# Designing a minibinder against a mobile element protein

The target is a mobile element protein from Gammaproteobacteria.

Target sequence: MLLKEIDQLTQKIDQLVAQVKHWRVKSEILTSVPGVGKVLAYTLLSELPELGTLNRKEIAALVGVAPMNRESGNYRGKRTIRGGRPRIRTVMFMAMMSAIQCNPVFKRYYTCLKASGKLHKVALIACMRKLIVILNTMVKNEERWCSKSA

Starting binder: DDDDDEDDFSEEELIAIADHQMPAWMSNPKLFLETLLEVIETTEDPEERRNLLAIFRQFGRTIAAKFARGEVSQADADLFIKAARRVRRRFGR

A model of the two together, with the target as the first chain:
């Protein structure tokens, strides 16, 4: 028990992902985004299987990051009972905290929103919506993150 | 109670999340902490807030360990301590 239990569990997760070929492809796609680590990628794979199969409005609504001016989005209030949504949003907040520093696309977008007077959380939610939409498209198309600044 | 720390995230997950955030925090500690505190303070969903608080507490453990190894400056540690006092005052023990 004193051993590398954390390291062993991480390796077991990696082995399971490798055994499921389409899981491995999705995991590599998700972690290719600067700011997206293994915890977010694995949370999305296990708790948001719809990723890559829905349109952008549907995936944003399912995660609970839909646009702010729609306060009555109400497909029968399961959001507190769906244990995955709070976990997904929490890990996405934390990934975005990293991405606004290390990912030029999100750094610029976040900076523009802050310059327009948005609260930090409001700007982060907008970034999270942009992220989940991008991830959805990347998984659908099986495309890795591509910084096209060349 | 301590169940806030563990229900949605394992200890391993919390450590991995905190470690992933360390470069961002060290690059701009004041902005990072201001942003994180605002998110915690404005999150109304109790489960999300508990998760964010669990991450915040693990972040403190990670910082304390790195400070003991000389990897975090006193000034940066003091910024975190100030943020932690604000969280404790607002959300309790």
């Amino acid at each position: 028990m004193l051993l590398k239990e954390i390291d062993q569990l991480t390796q077991k997760i990696d082995q399971l992902v490798a055994q499921v070929k389409h899981w491995r492809v999705k995991s590599e796609i998700l972690t290719s985004v600067p700011g997206v680590g293994k915890v977010l990628a694995y949370t999305l794979l296990s708790e948001l299987p719809e990723l890559g199969t829905l349109n952008r409005k549907e995936i944003a609504a399912l995660v609970g990051v839909a646009p702010m001016n729609r306060e009555s989005g109400n497909y029968r209030g399961k959001r507190t009972i769906r244990g995955g949504r709070p976990r997904i949003r929490t890990v996405m907040f934390m990934a975005m905290m990293s991405a606004i520093q290390c990912n030029p696309v999100f750094k610029r977008y976040y900076t523009c929103l802050k310059a327009s007077g948005k609260l930090h959380k409001v700007a982060l939610i907008a970034c999270m919506r942009k992220l989940i939409v991008i991830l959805n498209t990347m998984v659908k198309n099986e495309e890795r993150w591509c910084s096209k600044s060349a | 109670d301590d169940d806030d720390d563990e229900d949605d995230f394992s200890e391993e997950e919390l450590i991995a999340i905190a470690d992933h955030q360390m470069p961002a925090w060290m690059s701009n500690p004041k902005l990072f902490l201001e942003t994180l505190l605002e998110v915690i303070e404005t999150t109304e969903d109790p489960e999300e807030r508990r998760n964010l608080l669990a991450i915040f507490r693990q972040f403190g453990r990670t910082i304390a360990a790195k400070f003991a190894r000389g990897e975090v400056s006193q000034a940066d540690a003091d910024l975190f301590i100030k943020a932690a006092r604000r969280v404790r005052r607002r959300f309790g023990r």

All structures and binding effects here are computed, and only experiments could confirm them.

## Around the interface

The first variant changes the binder from E to A at position 12 and E to V at position 47. The glutamates touch target I6 and P86, respectively. Predicted affinity is about unchanged, so the starting design stays. A12 loses its contact while V47 still meets target P86, suggesting that neither charge is essential.

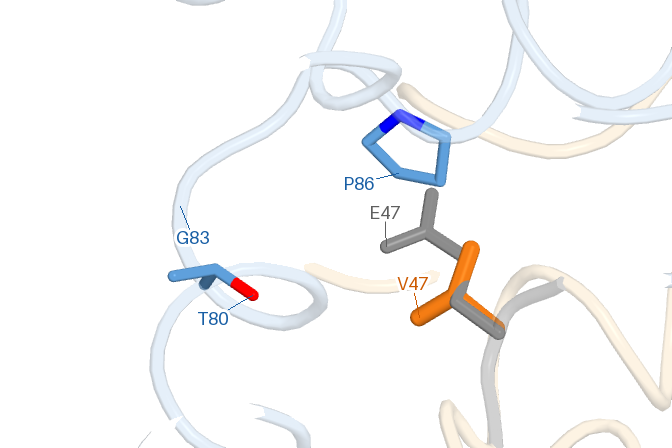
E to V at position 47 is shown with the old side chain gray, the new one orange, and target T80, G83 and P86 blue. The close-ups each come from a single predicted structure, whose polar contacts are dashed; the description keeps to bonds found in a majority of the models.

Next come H to Y at position 20, which hydrogen-bonds to the backbone of target G35, and V to L at position 39, which rests on target F93 and K121. The modelled interaction is about as strong, and neither mutation is kept. Y20 bonds to the target backbone from G35 to G37, and L39 also reaches target L124. The loss of binder T43's bond to target K121 may offset these gains.

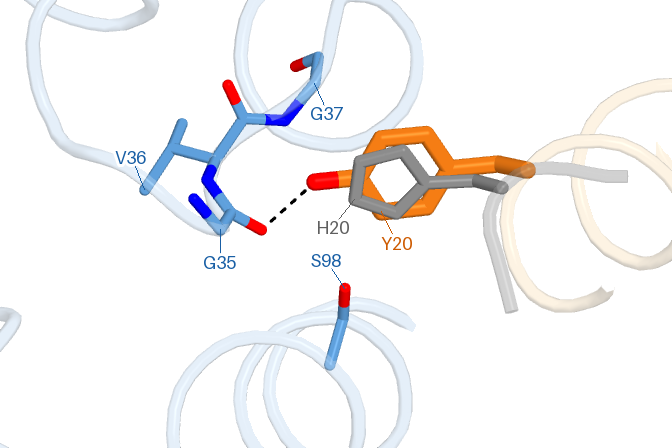
H to Y at position 20 appears beside target G35, V36, G37 and S98.

## The first helix and its preceding loop

I to F at position 15, which has no steady target contact, is paired with I to W at position 17, which lies against target V39 and M94. Predicted affinity decreases sharply, and the pair is dropped. The binder cannot be placed reliably. Tryptophan may be too bulky here, though F15 could also disturb the fold.

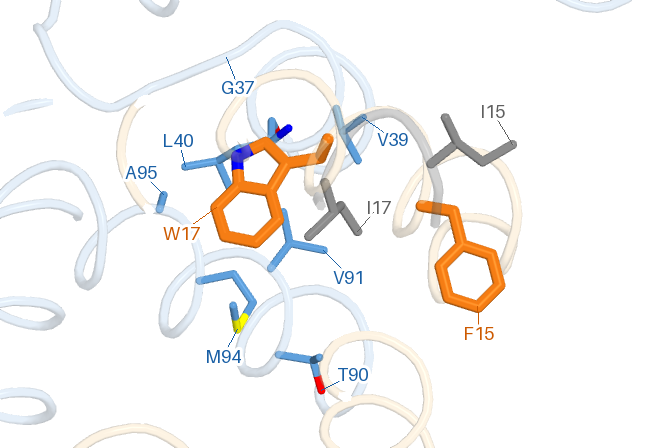
I to W at position 17 and I to F at position 15 are overlaid on the earlier pose, near target V39, L40 and M94.

Another variant makes F to G at position 9 and E to R at position 34. F9 covers target R87, T90 and V91, whereas E34 only grazes target H120. The variant is inferior by the score and is set aside. G9 holds no steady contact and R34 remains marginal, so losing the ring's nonpolar surface is the likelier cause.

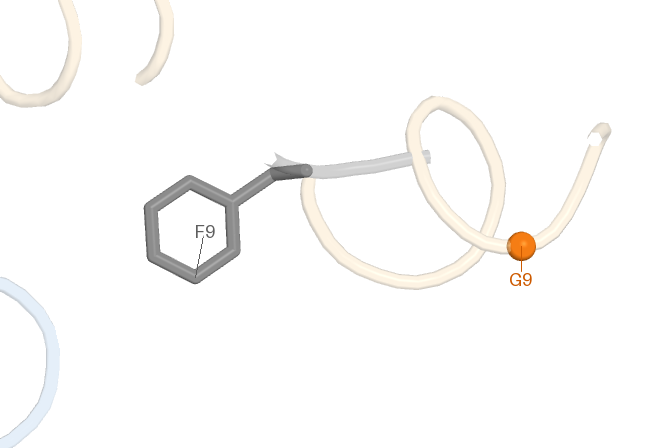
F to G at position 9 is shown with the old binder overlaid on the new pose and no target residue close enough to draw.

F to I at position 9 replaces the same ring, alongside E to H at position 47, which touches target P86. The modelled interaction gets much weaker, and both are discarded. No dependable pose emerges. Branched isoleucine may substitute poorly for a flat ring, but histidine's effect cannot be separated.

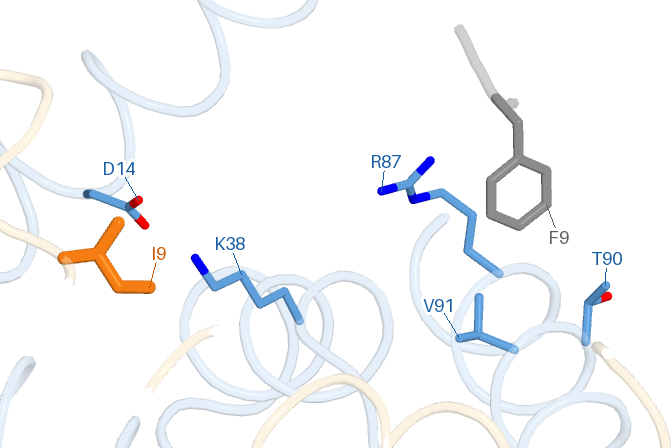
F to I at position 9 is overlaid on the earlier pose, near target R87, T90 and V91.

## Across the helical face

E to P at position 34, at the fringe of target H120, accompanies L to E at position 52, which rests on target T90. Predicted affinity decreases greatly, and the starting design stands. P34 has no steady contact, and E52 only brushes target T90 and F93. Proline may distort the second helix, while glutamate probably suits these largely nonpolar surroundings poorly.

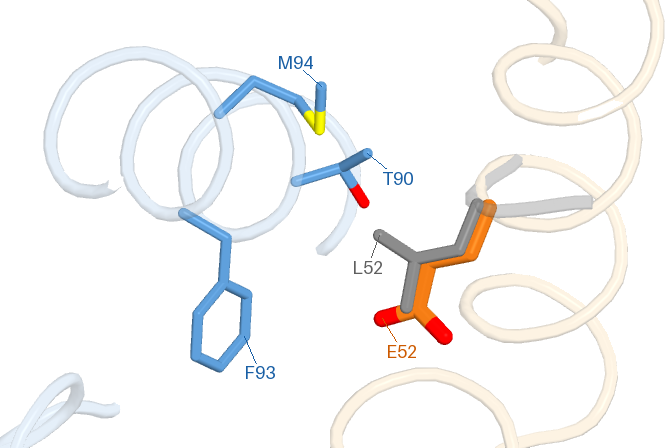
L to E at position 52 appears with target T90, F93 and M94.

The next mutations are A to G at position 24 and T to D at position 42. A24 lightly touches target M97, S98 and Q101, and T42's backbone hydrogen-bonds to target K121. The modelled interaction gets weaker, so neither is retained. G24 grazes only target Q101, and both D42 and binder E38 lack the former bonds to target K121. Those losses, or glycine's flexibility within a helix, could be responsible.

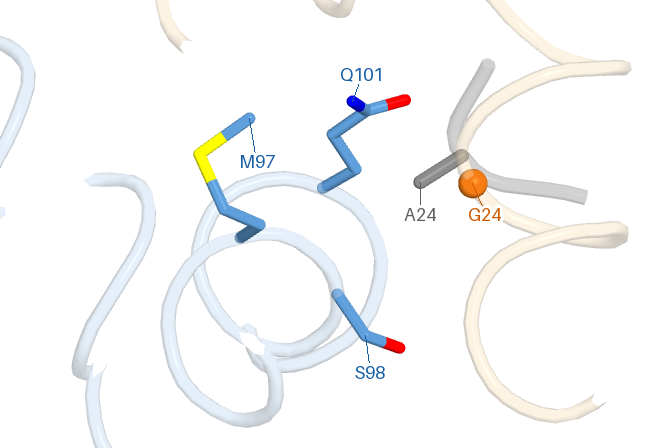
A to G at position 24 appears with target M97, S98 and Q101.

D to T at position 8, whose backbone bonds to target R87, comes with A to E at position 24, again replacing the lightly engaged alanine. This variant is inferior by the score and is dropped. T8 keeps the bond, while E24 meets target S98 and Q101, hydrogen-bonding to the serine. These contacts do not explain the decline, though partly burying a charge may be costly.

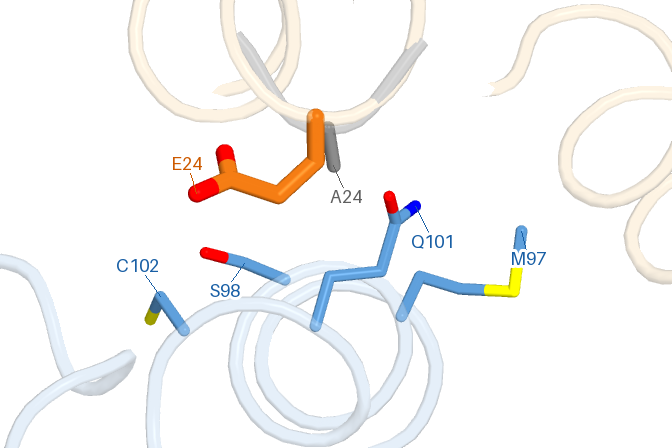
A to E at position 24 is drawn with target M97, S98, Q101 and C102.

D to F at position 45 and E to P at position 48 replace residues that form salt bridges with target R89. E48 also touches target P86. Predicted affinity decreases, and the pair is rejected. F45 finds no steady partner, and P48 merely skims target R89 and T90. Lost charge pairing is a plausible cause, as is proline straining the third helix.

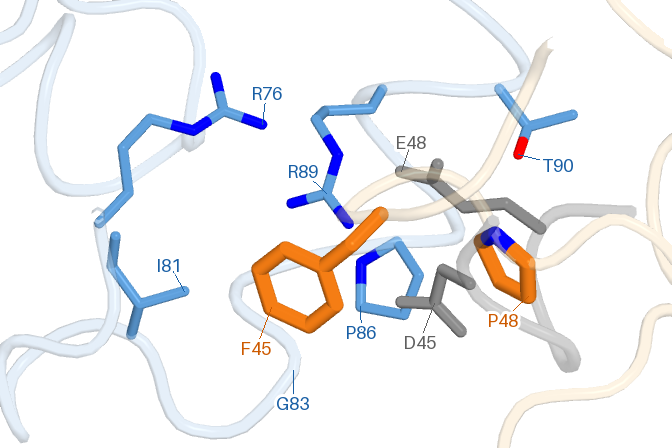
E to P at position 48 and D to F at position 45 appear near target P86, R89 and T90.

T to N at position 35 is combined with N to H at position 51. T35 touches target M97, H120 and L124, hydrogen-bonding to the histidine, while N51 meets target T90. The variant is roughly level by the score and is not adopted. N35 preserves the hydrogen bond, and H51 spreads over target P86, R87 and T90, perhaps balancing contacts lost by binder E38.

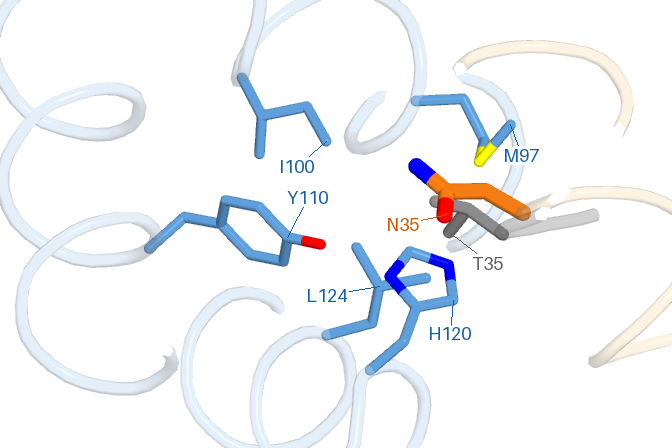
T to N at position 35 is drawn with target M97, H120 and L124.

A to F at position 16, barely reaching target V39, joins L to W at position 52, against target T90. The modelled interaction gets weaker, leaving the start as the best design so far. F16 now rests on target V39, and W52 on target T90, F93 and M94. However, binder I17, H20 and L36 each lose an interaction, suggesting that the large rings displace their neighbours.

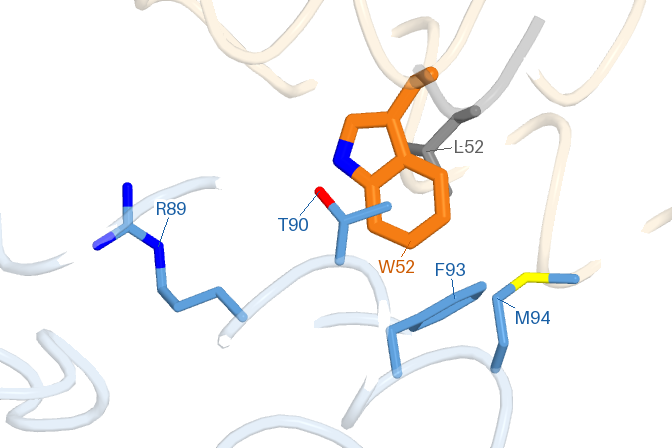
L to W at position 52 appears with target R89, T90, F93 and M94.

A to Y at position 24 is tried with E to Y at position 47. The alanine brushes target M97, S98 and Q101, and the glutamate touches target P86. Predicted affinity increases, making this the best design so far. In a shifted pose, Y24 lies against target G35, S98 and C102, while Y47 only grazes target R82. An uncharged ring may fill space that alanine leaves open, although neither mutation is tested alone.

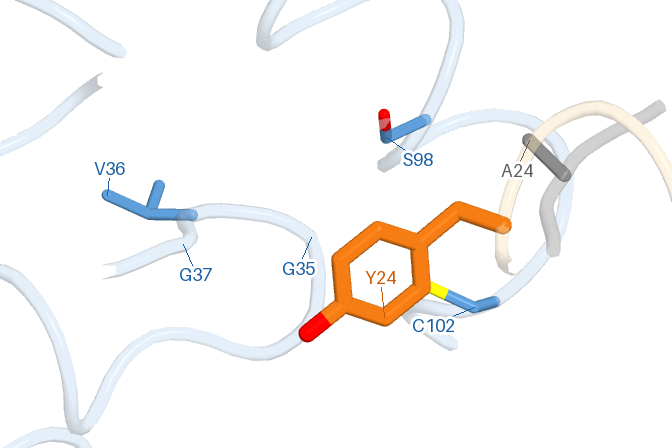
A to Y at position 24 is shown near target G35, S98 and C102, with the old binder overlaid on the new pose.

Onto that design go D to L at position 8, whose backbone bonds to target R87, and F to Y at position 32, which rests on target M97. The variant is superior by the score, and both mutations carry forward. Each new residue keeps the old contact, but the pose shifts again, returning binder I17 to target V39 and restoring binder Q21's bond to the backbone of target M94. The benefit may therefore come indirectly, through better seating of the first helix.

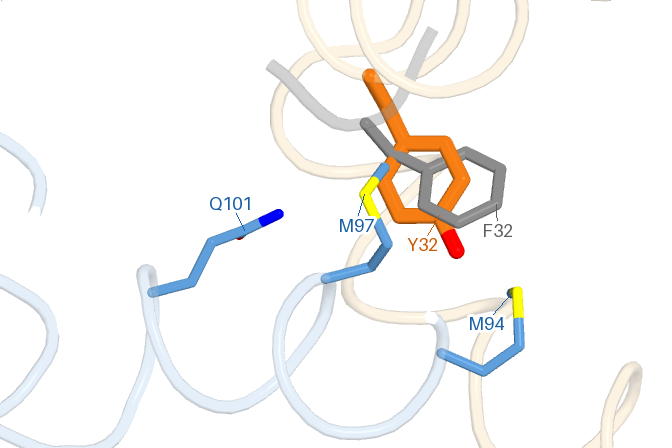
F to Y at position 32 appears with target M94, M97 and Q101.

## The third helix and target R89

W to F at position 25, which lacks steady target contact, accompanies E to M at position 48. In the best design so far, E48 touches target P86 and F93 and forms a salt bridge with target R89. Predicted affinity decreases steeply, and neither is kept. The binder's placement becomes uncertain. Methionine cannot supply the charge pairing, and W25 may also support the fold.

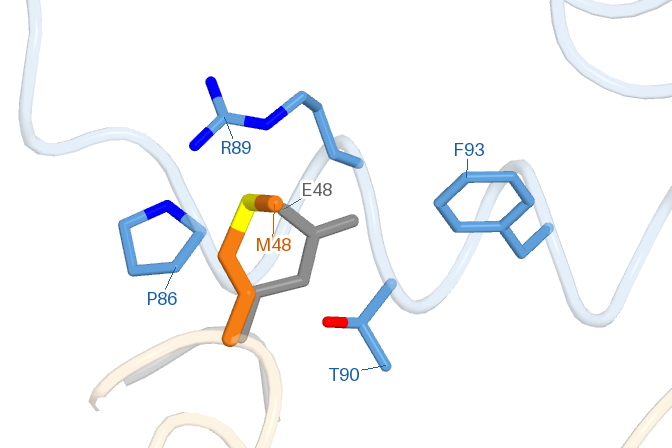
E to M at position 48 is overlaid on the earlier pose, beside target P86, R89, T90 and F93.

E to M at position 48 again replaces the partner of target R89, now with T to Y at position 35, which touches target M97 and bonds to target H120. The variant is far inferior by the score and is discarded. The pose shifts, taking M48 to target M97, Y110 and L124, while Y35 scarcely reaches target M94. Binder E38 and T42 lose their hydrogen bonds in the target's H120 and K121 region. Lost charge and added bulk may together unseat the binder.

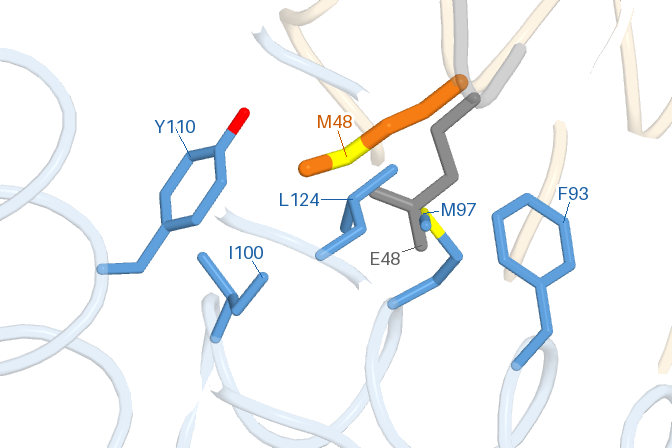
E to M at position 48 is shown near target M97, Y110 and L124, with the old binder overlaid on the new pose.

## The whole interface

The best design overall carries L8, Y24, Y32 and Y47. It is far superior to the start by the score, and its interface is predicted with confidence.

Final binder: DDDDDEDLFSEEELIAIADHQMPYWMSNPKLYLETLLEVIETTEDPYERRNLLAIFRQFGRTIAAKFARGEVSQADADLFIKAARRVRRRFGR

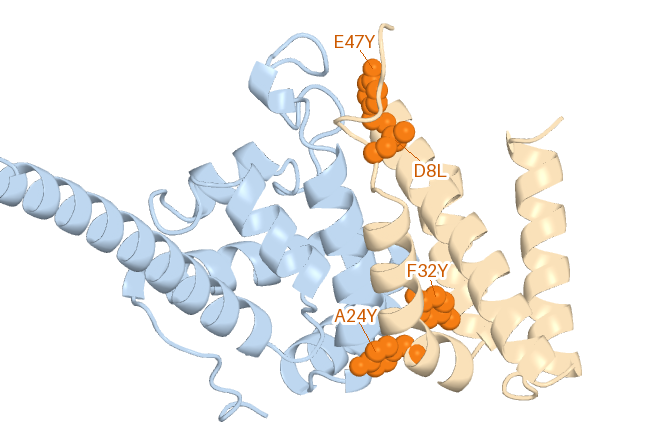
The final complex shows the target in pale blue and the binder in pale orange, with side chains that differ from the start as orange spheres.

The predictions favor fitted nonpolar contacts: an aromatic F9 against target R87, T90 and V91, and medium-sized aliphatic I17 and L52 against target M94 and T90, respectively. They also favor Y24 beside target S98, Q101 and C102, and Y32 on target M97. Around these, acidic E13 pairs with target R87, and D45 and E48 with target R89. A small polar residue at position 35, together with E38 and T42, supplies hydrogen bonds to target H120 and K121.

Because the mutations come in pairs, individual preferences remain inferences. Still, the predictions argue against removing the ring at position 9 or the acid at 48, placing glutamate at 24 or 52, forcing large rings into 17, 35 or 52, and putting proline or glycine into the helices.